Biochemist: The target is a ribonuclease P protein component from Candidatus Woesebacteria, and the binder is a 94-residue minibinder.

Target: MLSKENRLSAKDNFDRIKKEGKTFQAESFSAVLYKREDDQPIRIGIIISNKISKSAVARNRIKRILKEILLPNIALLKKGYSLIFLVKRKVILKTKEDLRLDMTILLEKMELKNEKNN

Starting design: NKVEELKELAKEATPKRLKQILKILKQFLSGEETDYDNQDLFMALLYILVFVESNIKSGKASPEIIKLLKQIKKVAYKIIDKLLDDDEEDEENQ

Predicted starting complex, target first:
């Protein structure tokens, strides 16, 4: 779904993400945003609480839906960031369209979209 | 619980505390410990990594302590990798 260059991995400096990252809130999820010192593509990770579902299959389905919502936005996002989504329990009450709206709001709060010619 | 114990242990970098942190992390990695929330564990791992890097960068840690801190970092990253796994592309990183 997301290409490997857009995924958080062992290449990421997780202590820096914790120490220097900024947290933003939406209804279905929160995000921790860290500005890296490079201009490589944005890297994204998604963490889902077991309280949403104890079934790994169900949690992975939710991850897949969120990645499908993110995929069209990847090319429009600023480079040099690492981003972690922390999924909230309210996600089970949301439609895919509701989640898309929450994602849009959060991306705007983080100012992550590349600006067009203004 | 074990997630809260990790955070308590990571208040000081003694050999005894670091060995216990490493033991607990290995229990999470092996699947021996299963009673936890993924987000709680993820956030505790981030806390542990800040603690590890701070103690390595201090320049005051003994060789024994640095060895333990590096082992903790390695196991913590493996656990983070599992928590971030992408099931739709199912990568073969075990």
């Amino acid at each position: 779904m997301l290409s490997k260059e857009n995924r958080l991995s062992a290449k990421d400096n997780f202590d820096r993400i914790k120490k220097e990252g900024k947290t933003f809130q939406a209804e279905s999820f929160s995000a921790v945003l860290y500005k890296r010192e490079d201009d490589q593509p944005i890297r994204i990770g998604i963490i889902i609480s077991n309280k949403i579902s104890k079934s790994a299959v169900a949690r992975n389905r939710i991850k897949r839906i969120l990645k499908e919502i993110l995929l069209p936005n990847i090319a429009l996002l600023k480079k040099g960031y690492s981003l972690i989504f922390l999924v909230k329990r309210k996600v089970i009450l949301k439609t895919k369209e509701d989640l898309r709206l929450d994602m849009t709001i959060l991306l705007e709060k983080m100012e992550l979209k590349n600006e067009k010619n203004n | 619980n074990k997630v809260e114990e990790l955070k308590e242990l990571a208040k000081e970098a003694t050999p005894k505390r670091l060995k216990q942190i490493l033991k607990i992390l290995k229990q999470f990695l092996s699947g021996e410990e299963t009673d936890y929330d993924n987000q709680d564990l993820f956030m505790a791992l981030l806390y542990i990594l800040v603690f590890v890097e701070s103690n390595i960068k201090s320049g005051k840690a003994s060789p024994e302590i640095i060895k333990l801190l590096k082992q903790i970092k390695k196991v913590a990253y493996k656990i983070i990798d599992k928590l971030l796994d992408d099931d739709e592309e199912d990568e073969e990183n075990q």

How does it sit?

Structural biologist: Every structure and binding effect here is computed, not measured. The binder's third and fourth helices cover a hydrophobic patch around target Leu8, Phe14 and Ile47. Binder residues 36 to 38 hydrogen-bond to target Ser49, Asn50 and Lys51, while the acidic tail lies near target lysines.

Biochemist: The first step is L84M, in the binder's fourth helix. What happens?

Structural biologist: It is expected to hurt. Leucine rests against target Leu8, Gly45 and Ile47; methionine trades Gly45 for Phe14, perhaps fitting less snugly. The starting design remains the parent sequence.

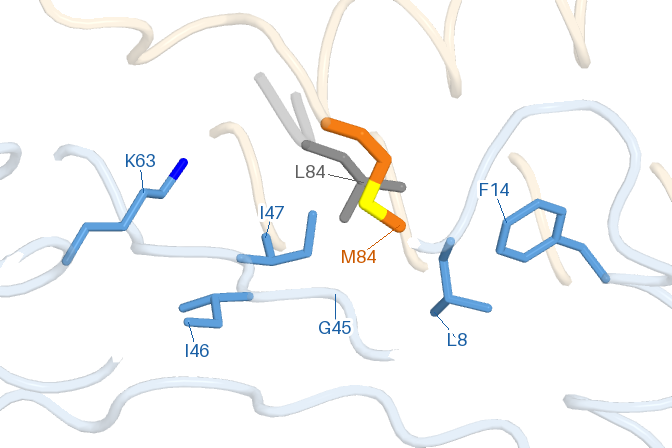
L84M near target Leu8, Phe14, Gly45 and Ile47, with the old side chain gray, the new one orange and target residues blue. The close-ups each come from a single predicted structure, whose polar contacts are dashed; the text goes by what most predictions agree on, which may be fewer bonds.

Biochemist: What about K57E+E88D, in the third and fourth helices?

Structural biologist: The pair is predicted to be neutral and is not kept. Binder Lys57 sat near the like-charged target Arg16, but its glutamate replacement hardly reaches that arginine. Binder position 88 has no lasting contact either way.

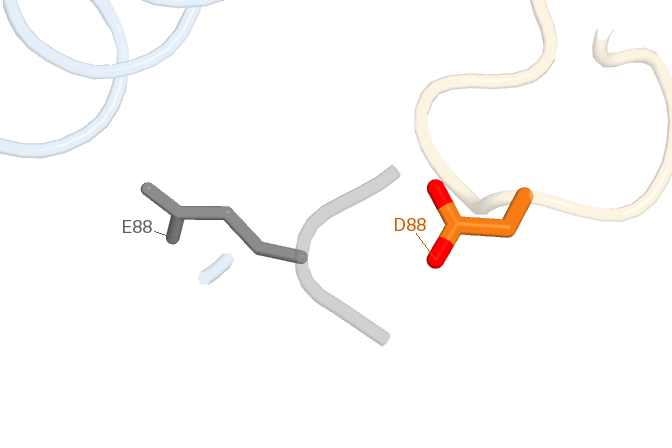
E88D, with the old binder overlaid on the new pose and no target residue close enough to draw.

Biochemist: And Q39I, in the third helix?

Structural biologist: No real change is expected, so the parent sequence stands. Isoleucine cannot make glutamine's hydrogen bonds to the backbone of target Ile47 and Val87, but still touches target Ser49 and Leu86. Binder Asn38 gains a backbone bond to target Ile48, possibly compensating.

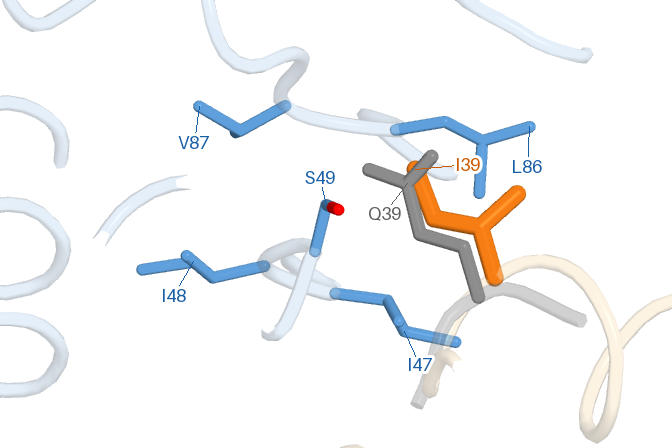
Q39I beside target Ile47, Ser49, Leu86 and Val87.

Biochemist: How does D87N+E91D fare in the tail?

Structural biologist: It is predicted to be tolerated, without being adopted. Binder Asn87 reaches target Ile46 and Lys63, where aspartate only grazed target Asn60, while binder position 91 loses its salt bridge to target Lys4. These may offset each other.

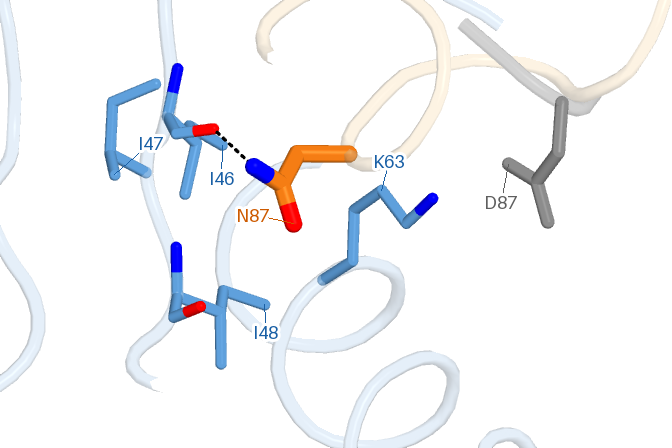
D87N near target Ile46 and Lys63, with the old binder overlaid on the new pose.

Biochemist: Next comes Q39I+D85Y.

Structural biologist: This is expected to help, and becomes the parent sequence. Binder Ile39 behaves as before. In the fourth helix, Asp85 scarcely met target Lys63, whereas Tyr85 lies against target Arg7, Leu8 and Gly45 and hydrogen-bonds to the backbone of target Leu8 and Ile44. Since Q39I alone was neutral, tyrosine probably contributes, though it may need that partner.

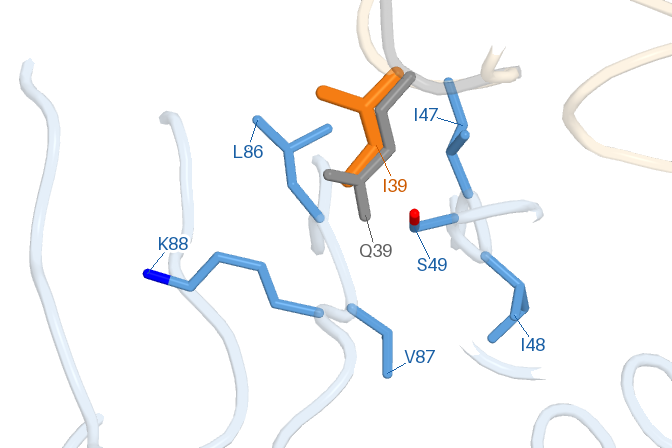
Q39I among target Ile47, Ile48, Ser49 and Leu86.

Biochemist: What does L83Y+D87Y do to the fourth helix?

Structural biologist: It is predicted to be severely damaging. Binder Tyr83 meets target Ile47 but loses leucine's backbone bond to target Lys63. Uncharged Tyr87 cannot keep aspartate's salt bridges to target Lys63 and Lys67, and binder Asp37 and Asn38 rearrange their contacts. Either mutation could be responsible.

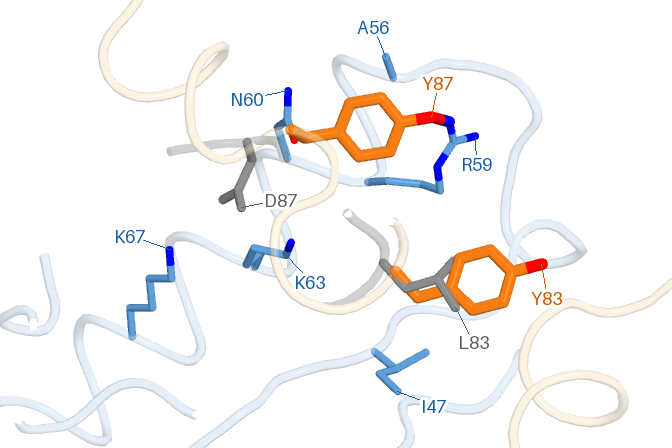
L83Y+D87Y near target Ile47, Asn60, Lys63 and Lys67.

Biochemist: And L49V+Y77E, one in each contacting helix?

Structural biologist: Predicted binding suffers. Binder Val49 touches target Asp15 instead of Phe14. Binder Glu77 keeps target Ala10 but loses tyrosine's contact with target Phe14 and its bond to the target Asp12 backbone. Swapping a ring for a charge beside that phenylalanine is plausibly costly.

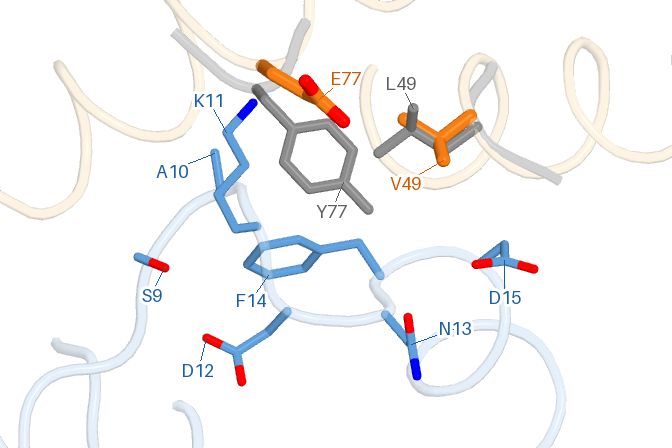
L49V+Y77E near target Ala10, Asp12, Phe14 and Asp15.

Biochemist: What about L83F by itself?

Structural biologist: That is expected to hurt. Like tyrosine, phenylalanine reaches target Ile47 and loses the backbone bond to target Lys63. Binder Asp37 and Tyr85 also shed hydrogen bonds, suggesting that a ring here disturbs the wider fit.

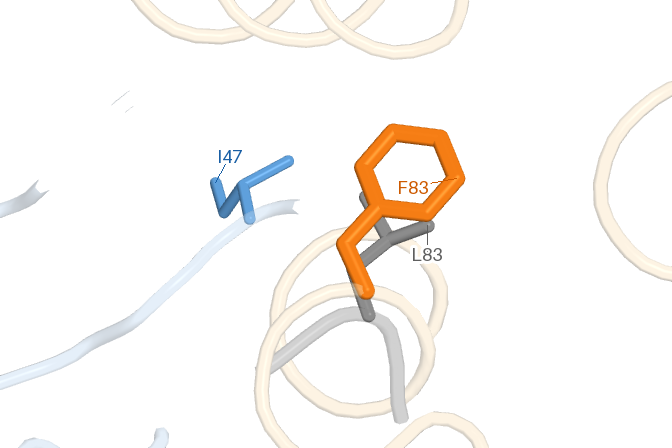
L83F beside target Ile47.

Biochemist: Suppose the side chain at 85 goes, with Y85G?

Structural biologist: It is predicted to be tolerated, though the parent sequence keeps tyrosine. The contacts with target Arg7, Leu8, Ile44 and Gly45 vanish, as do binder Asp87's salt bridges. The contacts don't explain why so little changes, and the result cautions against crediting the ring alone for the earlier gain.

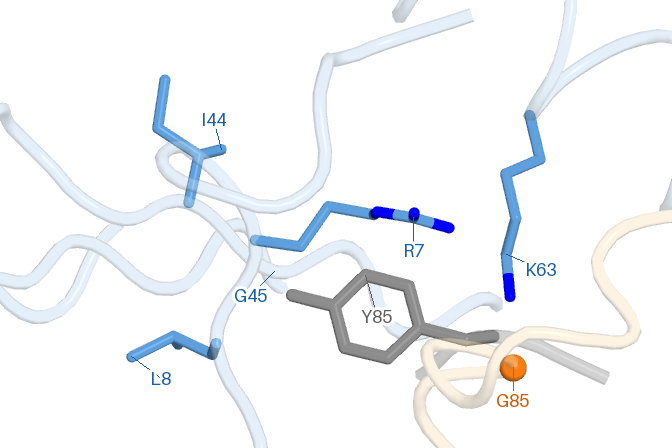
Y85G near target Arg7, Leu8, Ile44 and Gly45.

Biochemist: And next door, L84Y?

Structural biologist: This is expected to hurt badly. Tyrosine still meets target Leu8, Gly45 and Ile47, but loses target Phe14 and the backbone bond to target Lys63. Binder Tyr85 also lets go of target Leu8. The rigid, polar-tipped ring probably fits this hydrophobic site poorly.

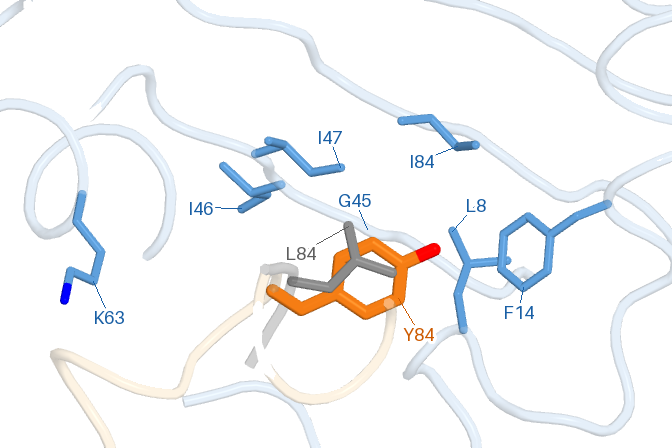
L84Y among target Leu8, Phe14, Gly45 and Ile47.

Biochemist: What does L84M do on this parent sequence?

Structural biologist: Here it is predicted to be advantageous, and it is carried forward. Methionine keeps target Leu8, Gly45, Ile47 and the Lys63 bond, exchanging target Phe14 for target Ile84. Binder Leu83 now touches target Ile47 too. The same mutation fared worse in the first step, so the flexible chain's benefit apparently depends on its surroundings.

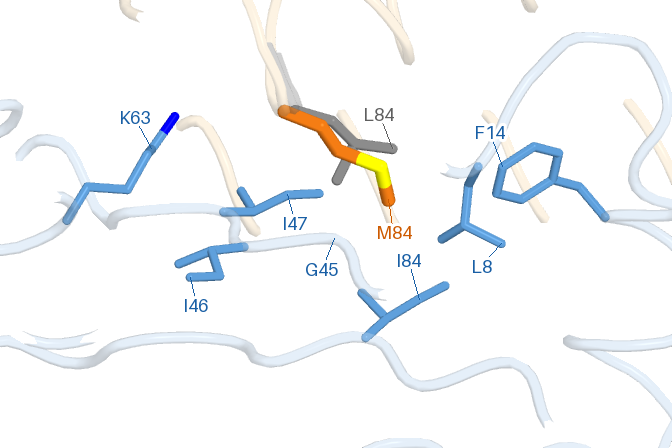
L84M among target Leu8, Gly45, Ile47 and Ile84.

Biochemist: Back in the third helix, what about L46V?

Structural biologist: It is predicted to be damaging. Leucine lies against target Phe14 and Lys18, whereas valine only brushes Phe14. It seems too short to span the gap.

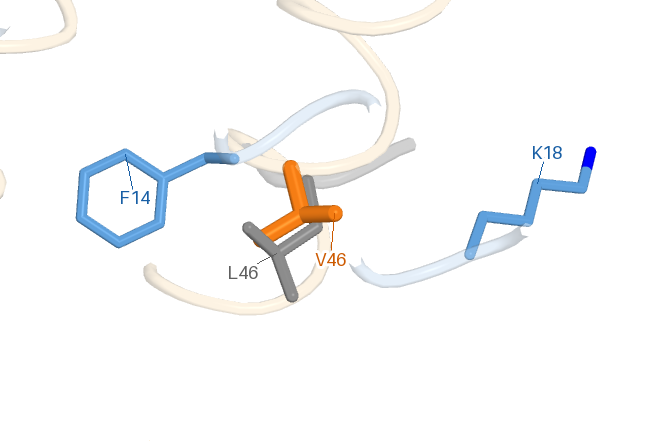
L46V beside target Phe14 and Lys18.

Biochemist: Further along that helix, S54D?

Structural biologist: The expected effect is negligible, so serine stays. Aspartate forms a salt bridge with target Lys19 where serine had no stable partner, but binder Asp87 loses its bridges, perhaps cancelling the gain.

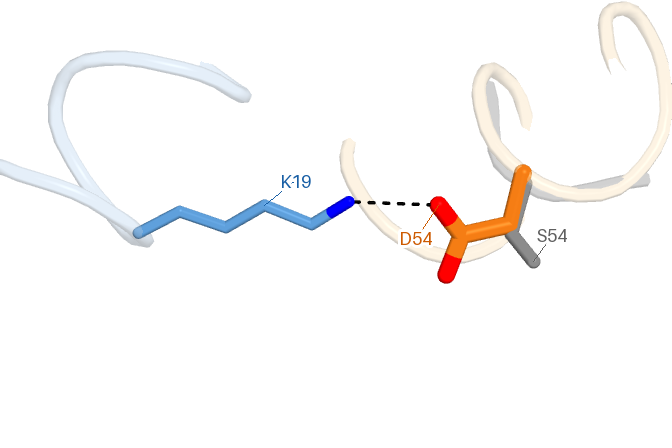
S54D beside target Lys19.

Biochemist: And Y47Q, in the same helix?

Structural biologist: It is predicted to be tolerated and is not retained. Neither side chain consistently touches the target.

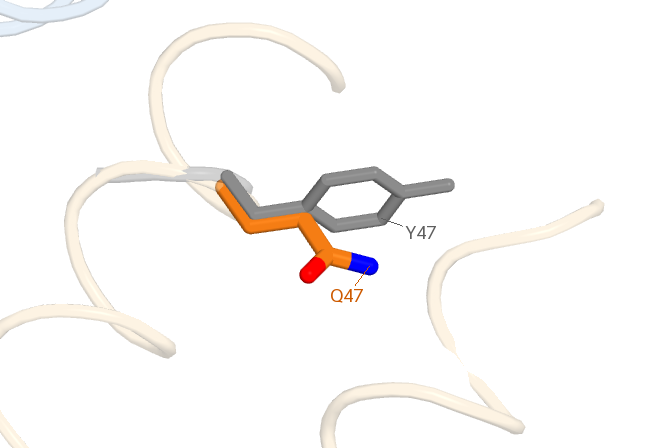
Y47Q, with no target residue near enough to draw.

Biochemist: What about the binder's own K67A, in the fourth helix?

Structural biologist: Again no change is expected, and the parent sequence stands. Both lysine and alanine lack a regular target partner.

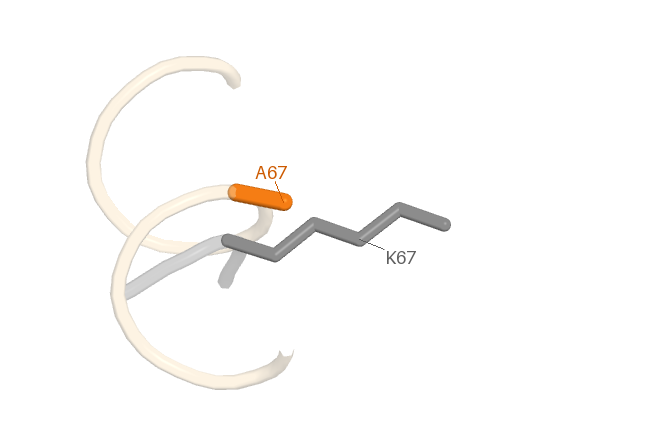
K67A, with no target residue within drawing range.

Biochemist: How does L49V fare alone?

Structural biologist: It is predicted to be neutral and is left out. Valine keeps target Phe14 and adds target Asp15. That points toward Y77E as the trouble in the earlier pair, although the parent sequence has since changed.

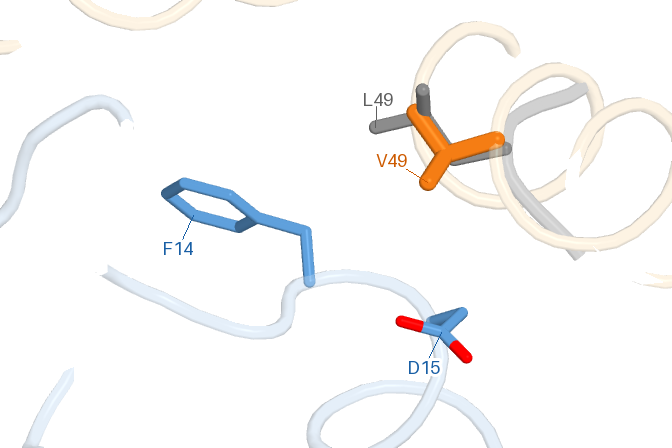
L49V beside target Phe14 and Asp15.

Biochemist: And E91D alone?

Structural biologist: Binding is expected to stay about level, so glutamate remains. In this parent sequence, neither acid at that tail position holds on to the target.

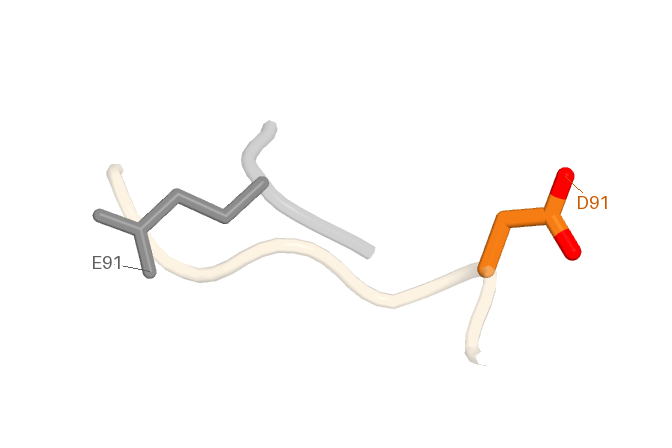
E91D, with the old binder overlaid on the new pose and no target residue close enough to draw.

Biochemist: What about E88D alone?

Structural biologist: It is predicted to be tolerated, but is not adopted. Binder Glu88 now forms salt bridges with target Arg7 and Lys67, which the shorter aspartate loses. Those bridges appear dispensable, perhaps because water competes for exposed charges.

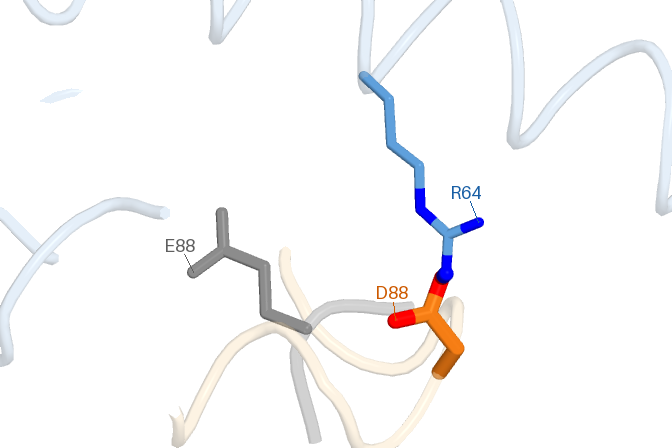
E88D near target Arg64, with the old binder overlaid on the new pose.

Biochemist: And M84L+Y85F?

Structural biologist: Together they are expected to hurt greatly. Binder Leu84 regains target Phe14 but loses target Ile84 and the Lys63 bond. Binder Phe85, lacking the hydroxyl, keeps none of tyrosine's contacts. Since glycine was tolerated there beside leucine, lost hydrogen bonds cannot be the whole explanation, and the blame cannot be divided.

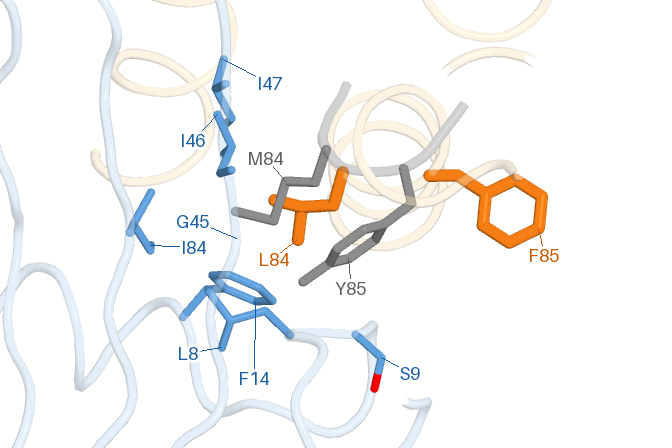
M84L+Y85F near target Leu8, Phe14, Gly45, Ile47 and Ile84.

Biochemist: Which design comes out best?

Structural biologist: The one carrying Q39I+L84M+D85Y. It is predicted to bind better than the start, with a confidently modelled interface.

Final design: NKVEELKELAKEATPKRLKQILKILKQFLSGEETDYDNIDLFMALLYILVFVESNIKSGKASPEIIKLLKQIKKVAYKIIDKLMYDDEEDEENQ

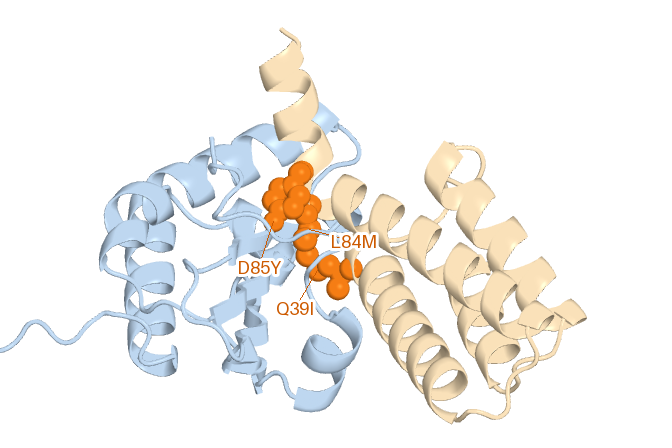
The final complex, with the target pale blue, the binder pale orange and the side chains that differ from the start as orange spheres.

Biochemist: So what does this target want from a binder?

Structural biologist: The predictions favor hydrophobic cover for target Leu8, Phe14, Gly45 and Ile47. On the binder, that means leucine's reach at 46, probably tyrosine at 77, leucine at 83, and methionine at 84 when Ile39 and Tyr85 accompany it. Binder Phe42 and Ile80 also cover the patch, and residues 36 to 38 supply hydrogen bonds, though none of these was varied.

The predictions disfavor aromatic rings at binder position 83, tyrosine at 84, valine at 46, probably glutamate at 77, and Leu84 paired with Phe85. Binder positions 47, 49, 54, 67, 88 and 91 look forgiving, and salt bridges around the edge seem to matter less than the fit over the hydrophobic patch.